# Shaping an antibody interface against toxin YoeB

## The starting design and its site

The starting design is an antibody Fv whose heavy chain (HC) makes most of the contact with toxin YoeB, helped by the light chain (LC).

Target: MNIEFTPEGWEDYLWFQQNDKAGLKRINLLIKSIQREPFDGLGKPEPLKHNLSGFWSRRITGEHRLVYAVEDDEIRVVMCRYHY

Starting design: VH: EVQLVESGGGLVQPGGSLRLSCAASGFILRFASVNWVRQAPGKGLEWVGEIALKNLKVTTHYAESVKGRFTISRDDSKNSLYLQMNSLKTEDTAVYYCARRYLYTPSENGRKASNAPWGQGTTVTVSS VL: DIVMTQTPLSLSVTPGQPASISCKSSQSLLRSNGRTGLNWVLQKPGQSPQRLIYEVSNRYSGVPDRFSGSGSGTDFTLKISRVEAEDVGVYYCMQSKGYYTFGQGTKLEIK

Modelled complex:
């Protein structure tokens, strides 16, 4: 599956690249897990509700979540920092 | 629940302008791909344009019949999409709908499309 | 643009009888990921369009199992095994491989 970042998701990813190398490695592992099984696997996959209905989260750390959706067999990453 | 509500339709003379709104609830609009589709009286469905995310960019694309006259934009603070229609023609008379692309969710049989209903539409009449 | 052609454009069916609608595309709707971007939409009289089928053969939630879709490449079919009064309306095929294009519509009436 292809990985697509929103502009906001990409800025979050770059923030980890500059500021949190362990978090970046975690994000990369989570992305690989999502590519294998979009709705199961690492990071306690959780369906989101309300204005994020149709999106999923994976735990990066206690503070940070990876938020993504699956559209046309592509994974769209919309956030990597903070909670939703 | 996912909802899209169109508004801003009305009567306008040829050559005039009108701005349609599409208010989204139940999802974050800037994370989604959304289409405008119209239907002239007694006619079929016709795609008008799309706003989408592709390769880190927000992109817009338009049907040839409206290119150069119509512009799609959005206001993230209002979770709303707009269709600015300029140089209107009688052929632009239609009901205008906005519709989001579906997303996948898990199901007992693998994955299924999430419900992405069409809005109720807003009517534009271009007539002298 | 991908041109979508529906046949027939009008169909009158006795209640309880089957119905079949053909949709042909000017190019293959198969994506590089192996999925086919062919959809079916129903517009009942006086209503907004509603989604019936995505990716050739998958019914949306709430769509009765008497509706089935089939086909591949450029040739697609929507079948209704037993037409009911609530099935009247205009059926559109729609491709989602590129920017959306629709067939002309098939008006289904009860006779």
């Amino acid at each position: 599956m292809n990985i697509e970042f929103t502009p906001e998701g990409w800025e979050d990813y770059l923030w980890f690249q500059q500021n949190d190398k362990a978090g970046l490695k975690r994000i990369n592992l989570l992305i690989k897990s999502i590519q294998r099984e979009p709705f199961d696997g690492l990071g306690k996959p959780e369906p989101l509700k309300h204005n994020l209905s149709g999106f999923w989260s994976r735990r990066i750390t206690g503070e940070h979540r990876l938020v993504y959706a699956v559209e046309d067999d592509e994974i769209r990453v919309v956030m990597c920092r903070y909670h939703y | 629940e996912v909802q899209l509500v169109e508004s801003g339709g009305g009567l306008v003379q040829p050559g005039g302008s009108l701005r349609l709104s599409c208010a989204a609830s139940g999802f974050i609009l800037r994370f989604a791909s959304v289409n405008w589709v119209r239907q002239a009286p007694g006619k079929g469905l016709e795609w008008v344009g799309e706003i989408a995310l592709k390769n880190l960019k927000v992109t817009t694309h338009y049907a040839e019949s409206v290119k150069g006259r119509f512009t799609i934009s959005r206001d993230d603070s209002k979770n709303s999409l707009y269709l600015q229609m300029n140089s209107l023609k009688t052929e632009d008379t239609a009901v205008y709908y906005c519709a989001r692309r579906y997303l996948y969710t898990p199901s007992e049989n693998g994955r299924k499309a999430s419900n992405a209903p069409w809005g109720q539409g807003t009517t534009v009449t271009v007539s002298s | 643009d991908i041109v979508m052609t529906q046949t027939p454009l009008s169909l009158s069916v006795t209640p309880g009888q089957p119905a079949s609608i053909s949709c042909k595309s000017s190019q293959s709707l198969l994506r590089s990921n192996g999925r086919t971007g062919l959809n079916w939409v129903l517009q009942k009289p006086g209503q907004s369009p509603q989604r019936l089928i995505y990716e050739v053969s998958n019914r949306y939630s709430g769509v009765p199992d008497r509706f089935s879709g089939s086909g591949s490449g450029t040739d697609f079919t929507l079948k209704i095994s037993r037409v009911e009064a609530e099935d009247v309306g205009v059926y559109y095929c729609m491709q989602s491989k590129g920017y959306y294009t629709f067939g002309q519509g098939t008006k289904l009436e009860i006779k």

All structures and binding outcomes here are computed, and none is measured experimentally. Numbering runs sequentially along each chain.

In CDR-H1, HC F31 rests on target L52, F55 and V78, while HC R30 forms a salt bridge with target E8. CDR-H2 lies along the target's N-terminal strand. In CDR-H3, HC L103 covers target G54, F55, A69 and E71, and HC Y104 pairs backbones with target V70. LC R31 and N33 engage target D72.

Each design edits the incumbent, the best design so far, and its edits carry forward only if it ranks better.

## CDR-H1 and CDR-H2

How does HC G26→Q/L53→E compare with the start?

Result: It ranks about level. Position 26 still only grazes the target. HC E53 keeps leucine's contact with target T6, adds P7 and makes a hydrogen bond involving backbone with R76, while HC F31 reaches target M79. These extra contacts bring no net predicted gain.

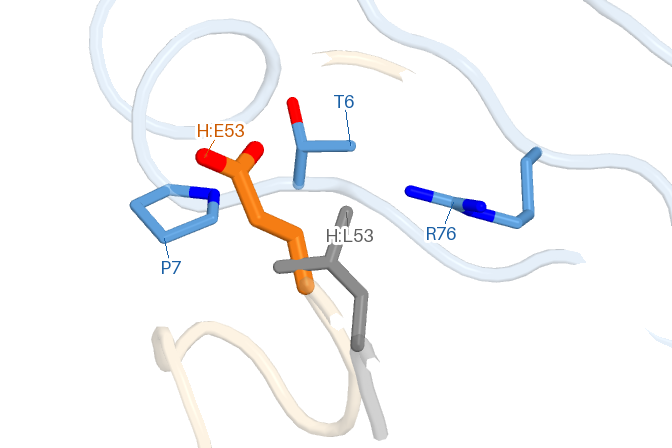
HC L53→E beside target T6, P7 and R76, with the old side chain gray, the new one orange and target residues blue. The close-ups each come from a single predicted structure, whose polar contacts are dashed; some don't hold up in repeat predictions, and the text doesn't count them.

What does HC N55→Q/LC R35→K do?

Result: Computed binding goes down. HC N55 hydrogen-bonds to the backbone of target E4, whereas LC R35 has no steady contact. The longer glutamine may fit that bond poorly, but the design cannot be placed reliably and neither edit is isolated.

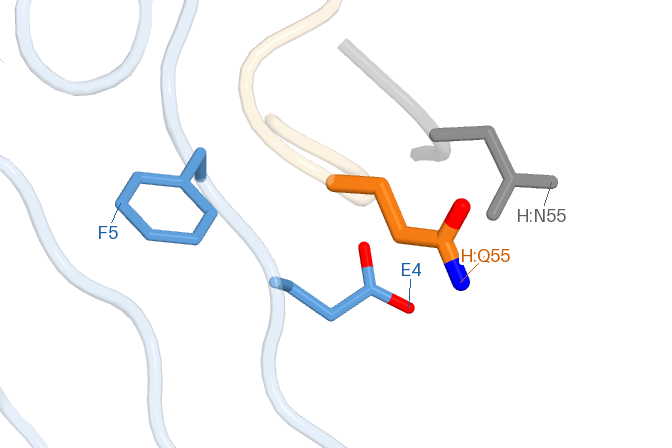
HC N55→Q near target E4 and F5, with the variant laid onto the earlier pose.

How does HC F31→M fare?

Result: It underperforms in silico. With no dependable pose, methionine's contacts are unknown. A flexible chain probably covers target L52, F55 and V78 less well than a flat, rigid ring does.

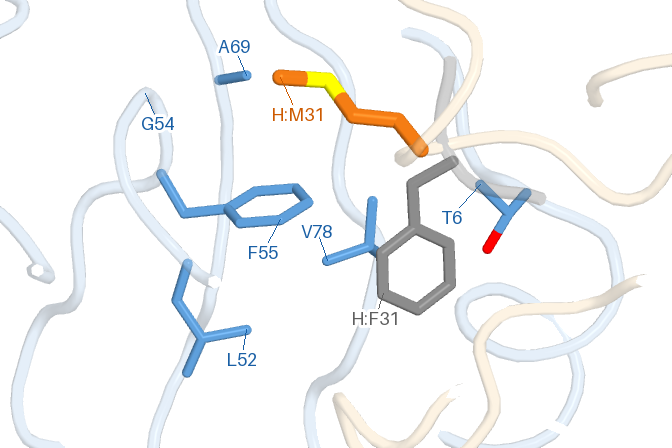
HC F31→M among target L52, F55, A69 and V78.

What follows from HC A52→S/L56→G?

Result: The design ranks better and becomes the incumbent. HC S52 hydrogen-bonds to target R76, where alanine has no lasting contact. HC G56 trades leucine's packing against target F5 and W10 for a backbone-to-backbone hydrogen bond with F5. Glycine may let the loop settle against the strand, though either edit could be responsible.

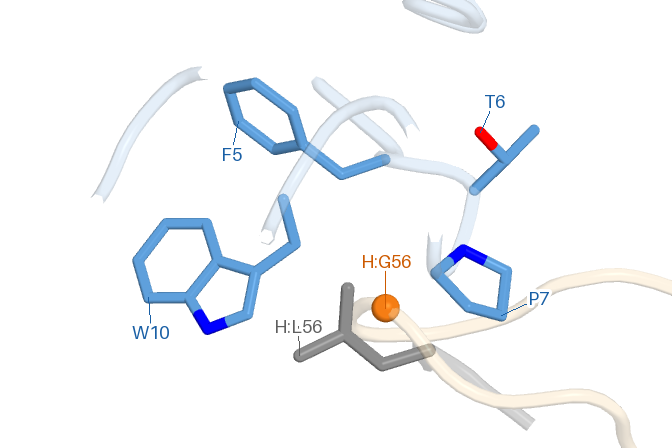
HC L56→G beside target F5, T6, P7 and W10.

What happens with HC G26→Q alone?

Result: Computed binding holds steady. Either residue only brushes target H50 and N51. The bond from HC S52 to target R76 disappears without evident cost, suggesting it contributes little.

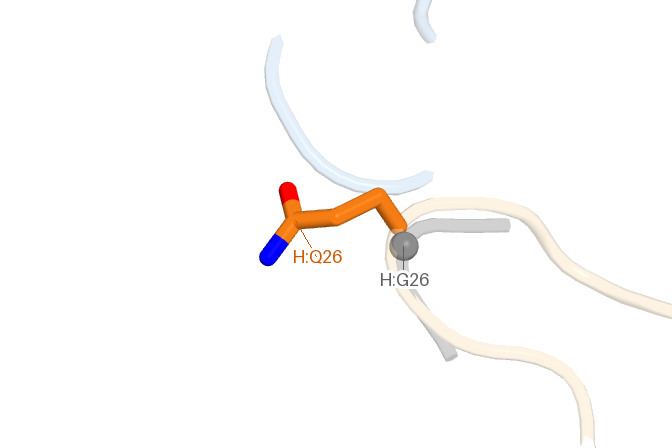
HC G26→Q, with no target residue near enough to draw.

## Around target R76 and G54

Where does HC S52→E/S114→L rank?

Result: It outperforms the incumbent in silico, and both edits stay. Position 52 loses its bond to target R76, while position 114, in CDR-H3, comes just within reach of target G54. HC L53 gains a hydrogen bond involving backbone with target R76, but HC S33 loses its bond to target E71. Like charges also approach: HC D76 and target E8, HC R101 and target R76. These mixed changes do not explain the gain.

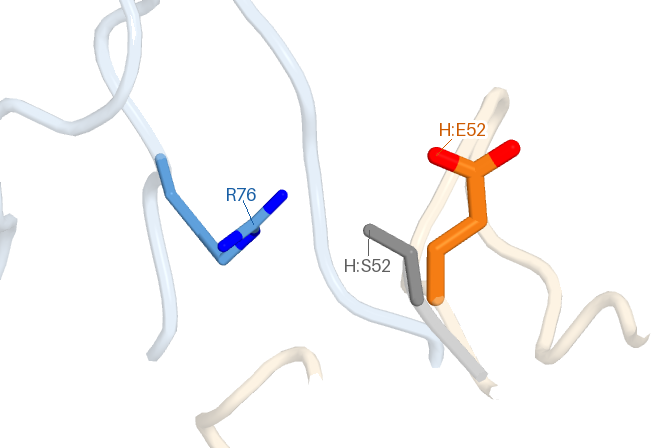
HC S52→E near target R76.

What is the effect of HC F31→Y/L114→F?

Result: This pair ranks worse. HC Y31 retains contact with target L52, F55 and V78, and HC F114 now lies against target S53 and G54. A hydroxyl may be unwelcome on the hydrophobic patch, or the ring at 114 may fit awkwardly.

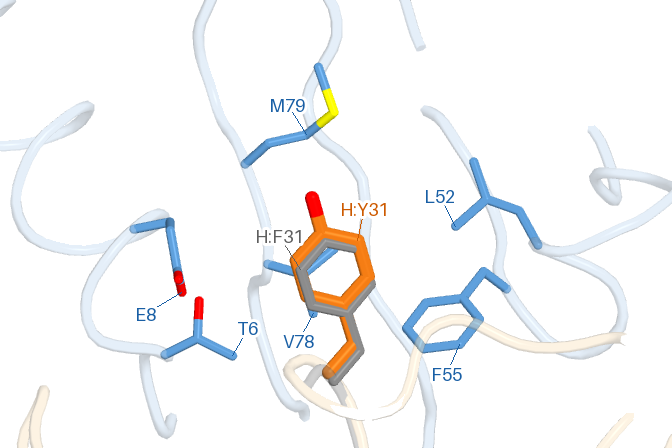
HC F31→Y beside target L52, F55, V78 and M79.

## CDR-H3 along target A69 to D72

How does HC Y102→P perform?

Result: Computed binding goes up sharply, making this the incumbent. Neither residue does more than skim target E71. Nearby, however, HC Y104 gains a hydrogen bond to target D72, and HC R111 bonds to the backbone of target E71 and D72, although HC R101 stops packing against E71. Proline restricts the backbone and plausibly holds the loop in a shape that positions these neighbors.

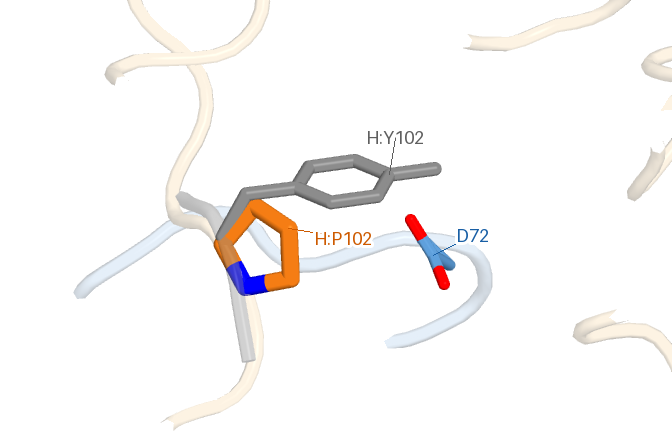
HC Y102→P near target D72.

What comes of HC L103→F/R111→H?

Result: The design ranks far worse. HC F103 touches the same target residues as leucine. HC H111 rests against target F39, without arginine's bonds to the E71 and D72 backbone. Histidine's shorter reach is a likely cause, though crowding at 103 may contribute.

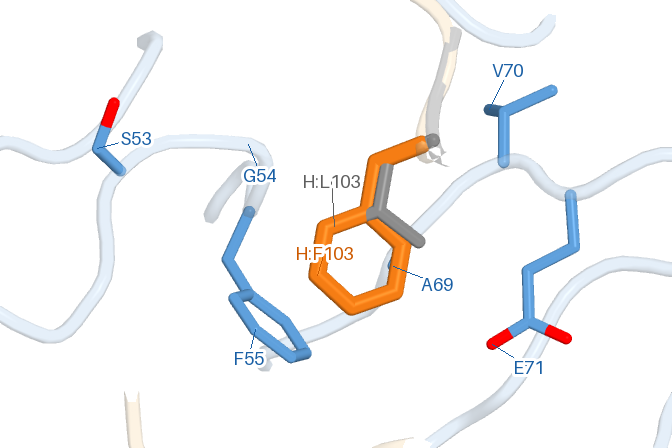
HC L103→F among target G54, F55, A69 and E71.

And HC Y104→N/R111→N?

Result: Computed binding goes down steeply. HC N104 preserves the backbone pairing with target V70 but loses tyrosine's packing against E71 and D72 and its hydrogen bond to D72. HC N111 gives up arginine's backbone bonds for contact with target F39, and LC N33 loses its bond to the target D72 backbone. The short amides apparently cannot span this acidic loop.

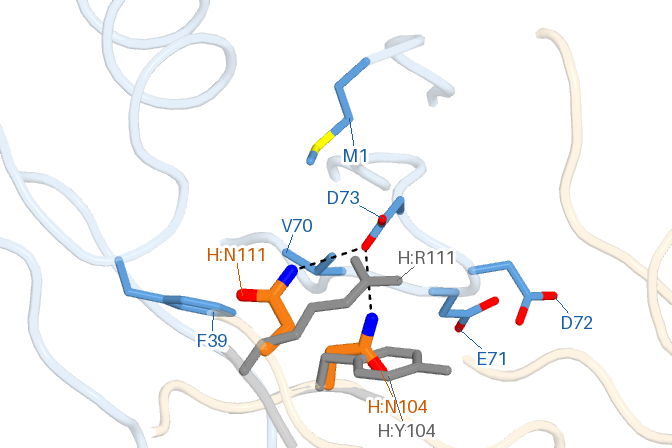
HC Y104→N/R111→N near target F39, V70, E71 and D72.

How does HC N55→M/Y104→N compare?

Result: It underperforms by a wide margin in silico. HC M55 keeps a backbone hydrogen bond with target E4. HC N104 again loses contact with target E71 and D72, and the unedited HC R111 loses its bond to E71, while HC S33 gains one to target R76. The recurring loss points toward HC Y104→N, although that edit is not tested alone.

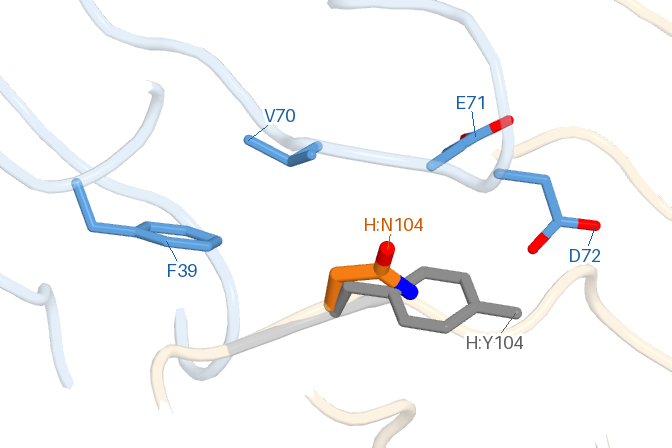
HC Y104→N beside target F39, V70, E71 and D72.

## The target's N-terminal strand and the surface around W56

What does HC F27→H/G56→M change?

Result: It ranks far worse, and the binder adopts a different pose. Glycine's backbone bond to target F5 is gone, and HC M56 instead meets target L52, F55, V67, V78, M79 and Y84. The faint contact at HC 27 shifts from target N51 to D72. Bulk at 56 may disrupt the strand pairing, but a role for HC H27 cannot be excluded.

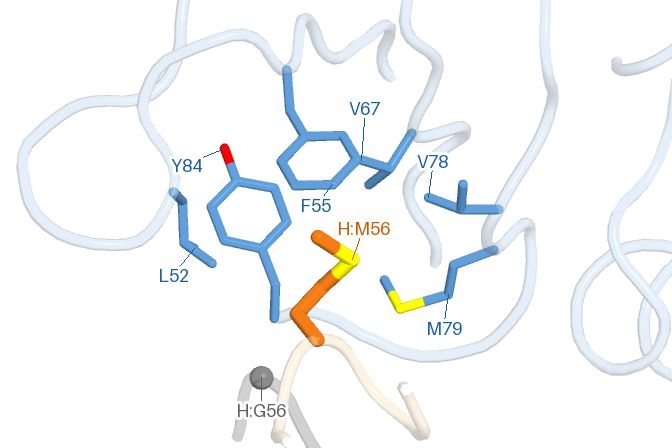
HC G56→M among target L52, F55, V78 and Y84, with the old binder laid onto the new pose.

Where does HC G26→S/T105→I land?

Result: The ranking is essentially unchanged. HC S26 remains at the fringe of target H50 and N51. In CDR-H3, HC T105 grazes target F39 and W56, whereas isoleucine grazes F39 and G54. Such light contacts seem to matter little.

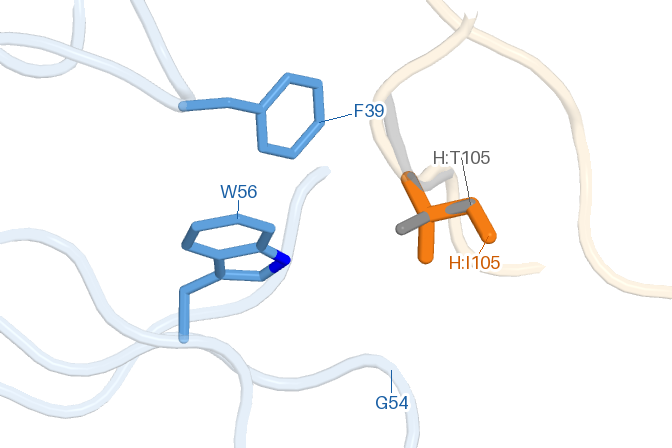
HC T105→I near target F39, G54 and W56.

What about HC T105→D?

Result: Computed binding goes down. Aspartate makes closer contact than threonine, lying against target G54 and W56 and hydrogen-bonding to W56, so contacts alone do not explain the loss. Stripping water from a charge beside this aromatic surface may cost more than the bond returns.

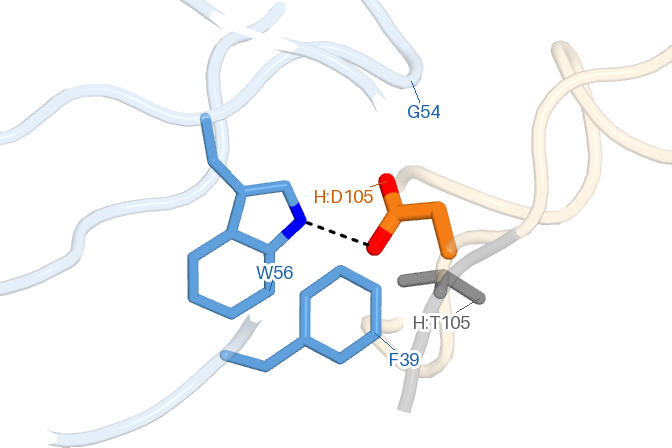
HC T105→D near target F39, G54 and W56.

How does HC L53→I fare?

Result: It roughly ties with the incumbent in silico. Isoleucine keeps the packing against target T6 and R76 but drops the hydrogen bond with R76, which gains one from HC S33. Similar size and hydrophobicity probably make the exchange tolerable.

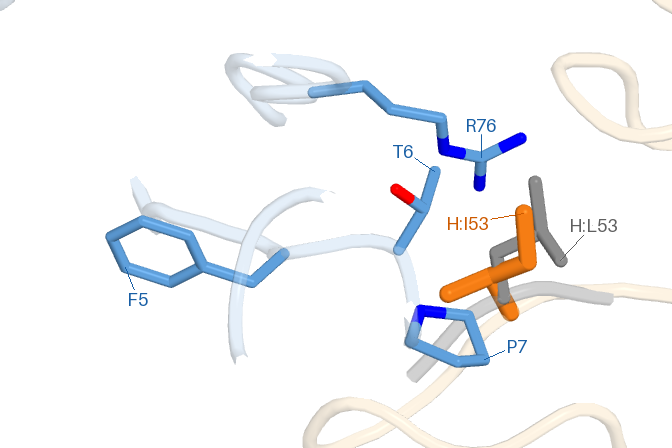
HC L53→I beside target F5, T6, P7 and R76.

What happens with HC K57→L/T105→I?

Result: Computed binding stays about the same. HC 57 only skims target F5 and P7 as either residue, and HC I105 remains loosely beside target F39, G54 and W56. The added hydrophobic surface appears to find little to bury against.

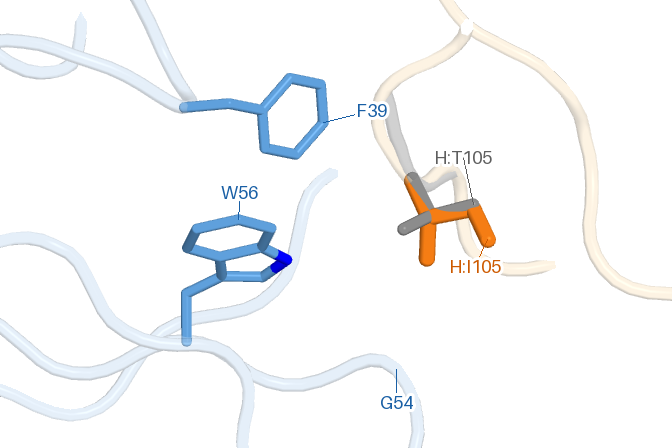
HC T105→I alongside target F39, G54 and W56.

## The whole interface

The best design carries HC A52→E/L56→G/Y102→P/S114→L and ranks far better than the start, with a confidently predicted interface.

Final design: VH: EVQLVESGGGLVQPGGSLRLSCAASGFILRFASVNWVRQAPGKGLEWVGEIELKNGKVTTHYAESVKGRFTISRDDSKNSLYLQMNSLKTEDTAVYYCARRPLYTPSENGRKALNAPWGQGTTVTVSS VL: DIVMTQTPLSLSVTPGQPASISCKSSQSLLRSNGRTGLNWVLQKPGQSPQRLIYEVSNRYSGVPDRFSGSGSGTDFTLKISRVEAEDVGVYYCMQSKGYYTFGQGTKLEIK

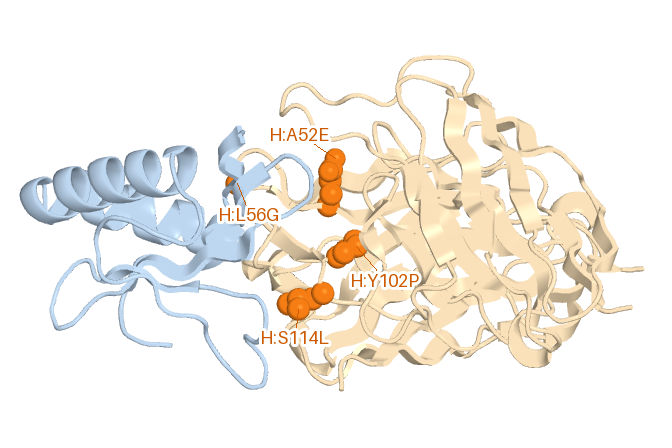
The final complex, with the target pale blue, the binder pale orange and side chains that differ from the start as orange spheres.

The predictions favor phenylalanine at HC 31 on the target's L52, F55 and V78 patch, with leucine kept at HC 103. Along target E4 and F5, they favor backbone hydrogen bonding, with asparagine at HC 55 and glycine at HC 56. At target V70 to D72, they favor far-reaching hydrogen-bond donors, HC Y104 and R111, apparently positioned by proline at HC 102. HC E52 and L114 are favored as a pair, for unclear reasons.

The edits tried at HC 26, 53 and 57 offer little predicted gain. The computed outcomes argue against a negative charge at HC 105 and, on the evidence of paired edits, against bulk at HC 56 or shorter side chains at HC 104 and 111.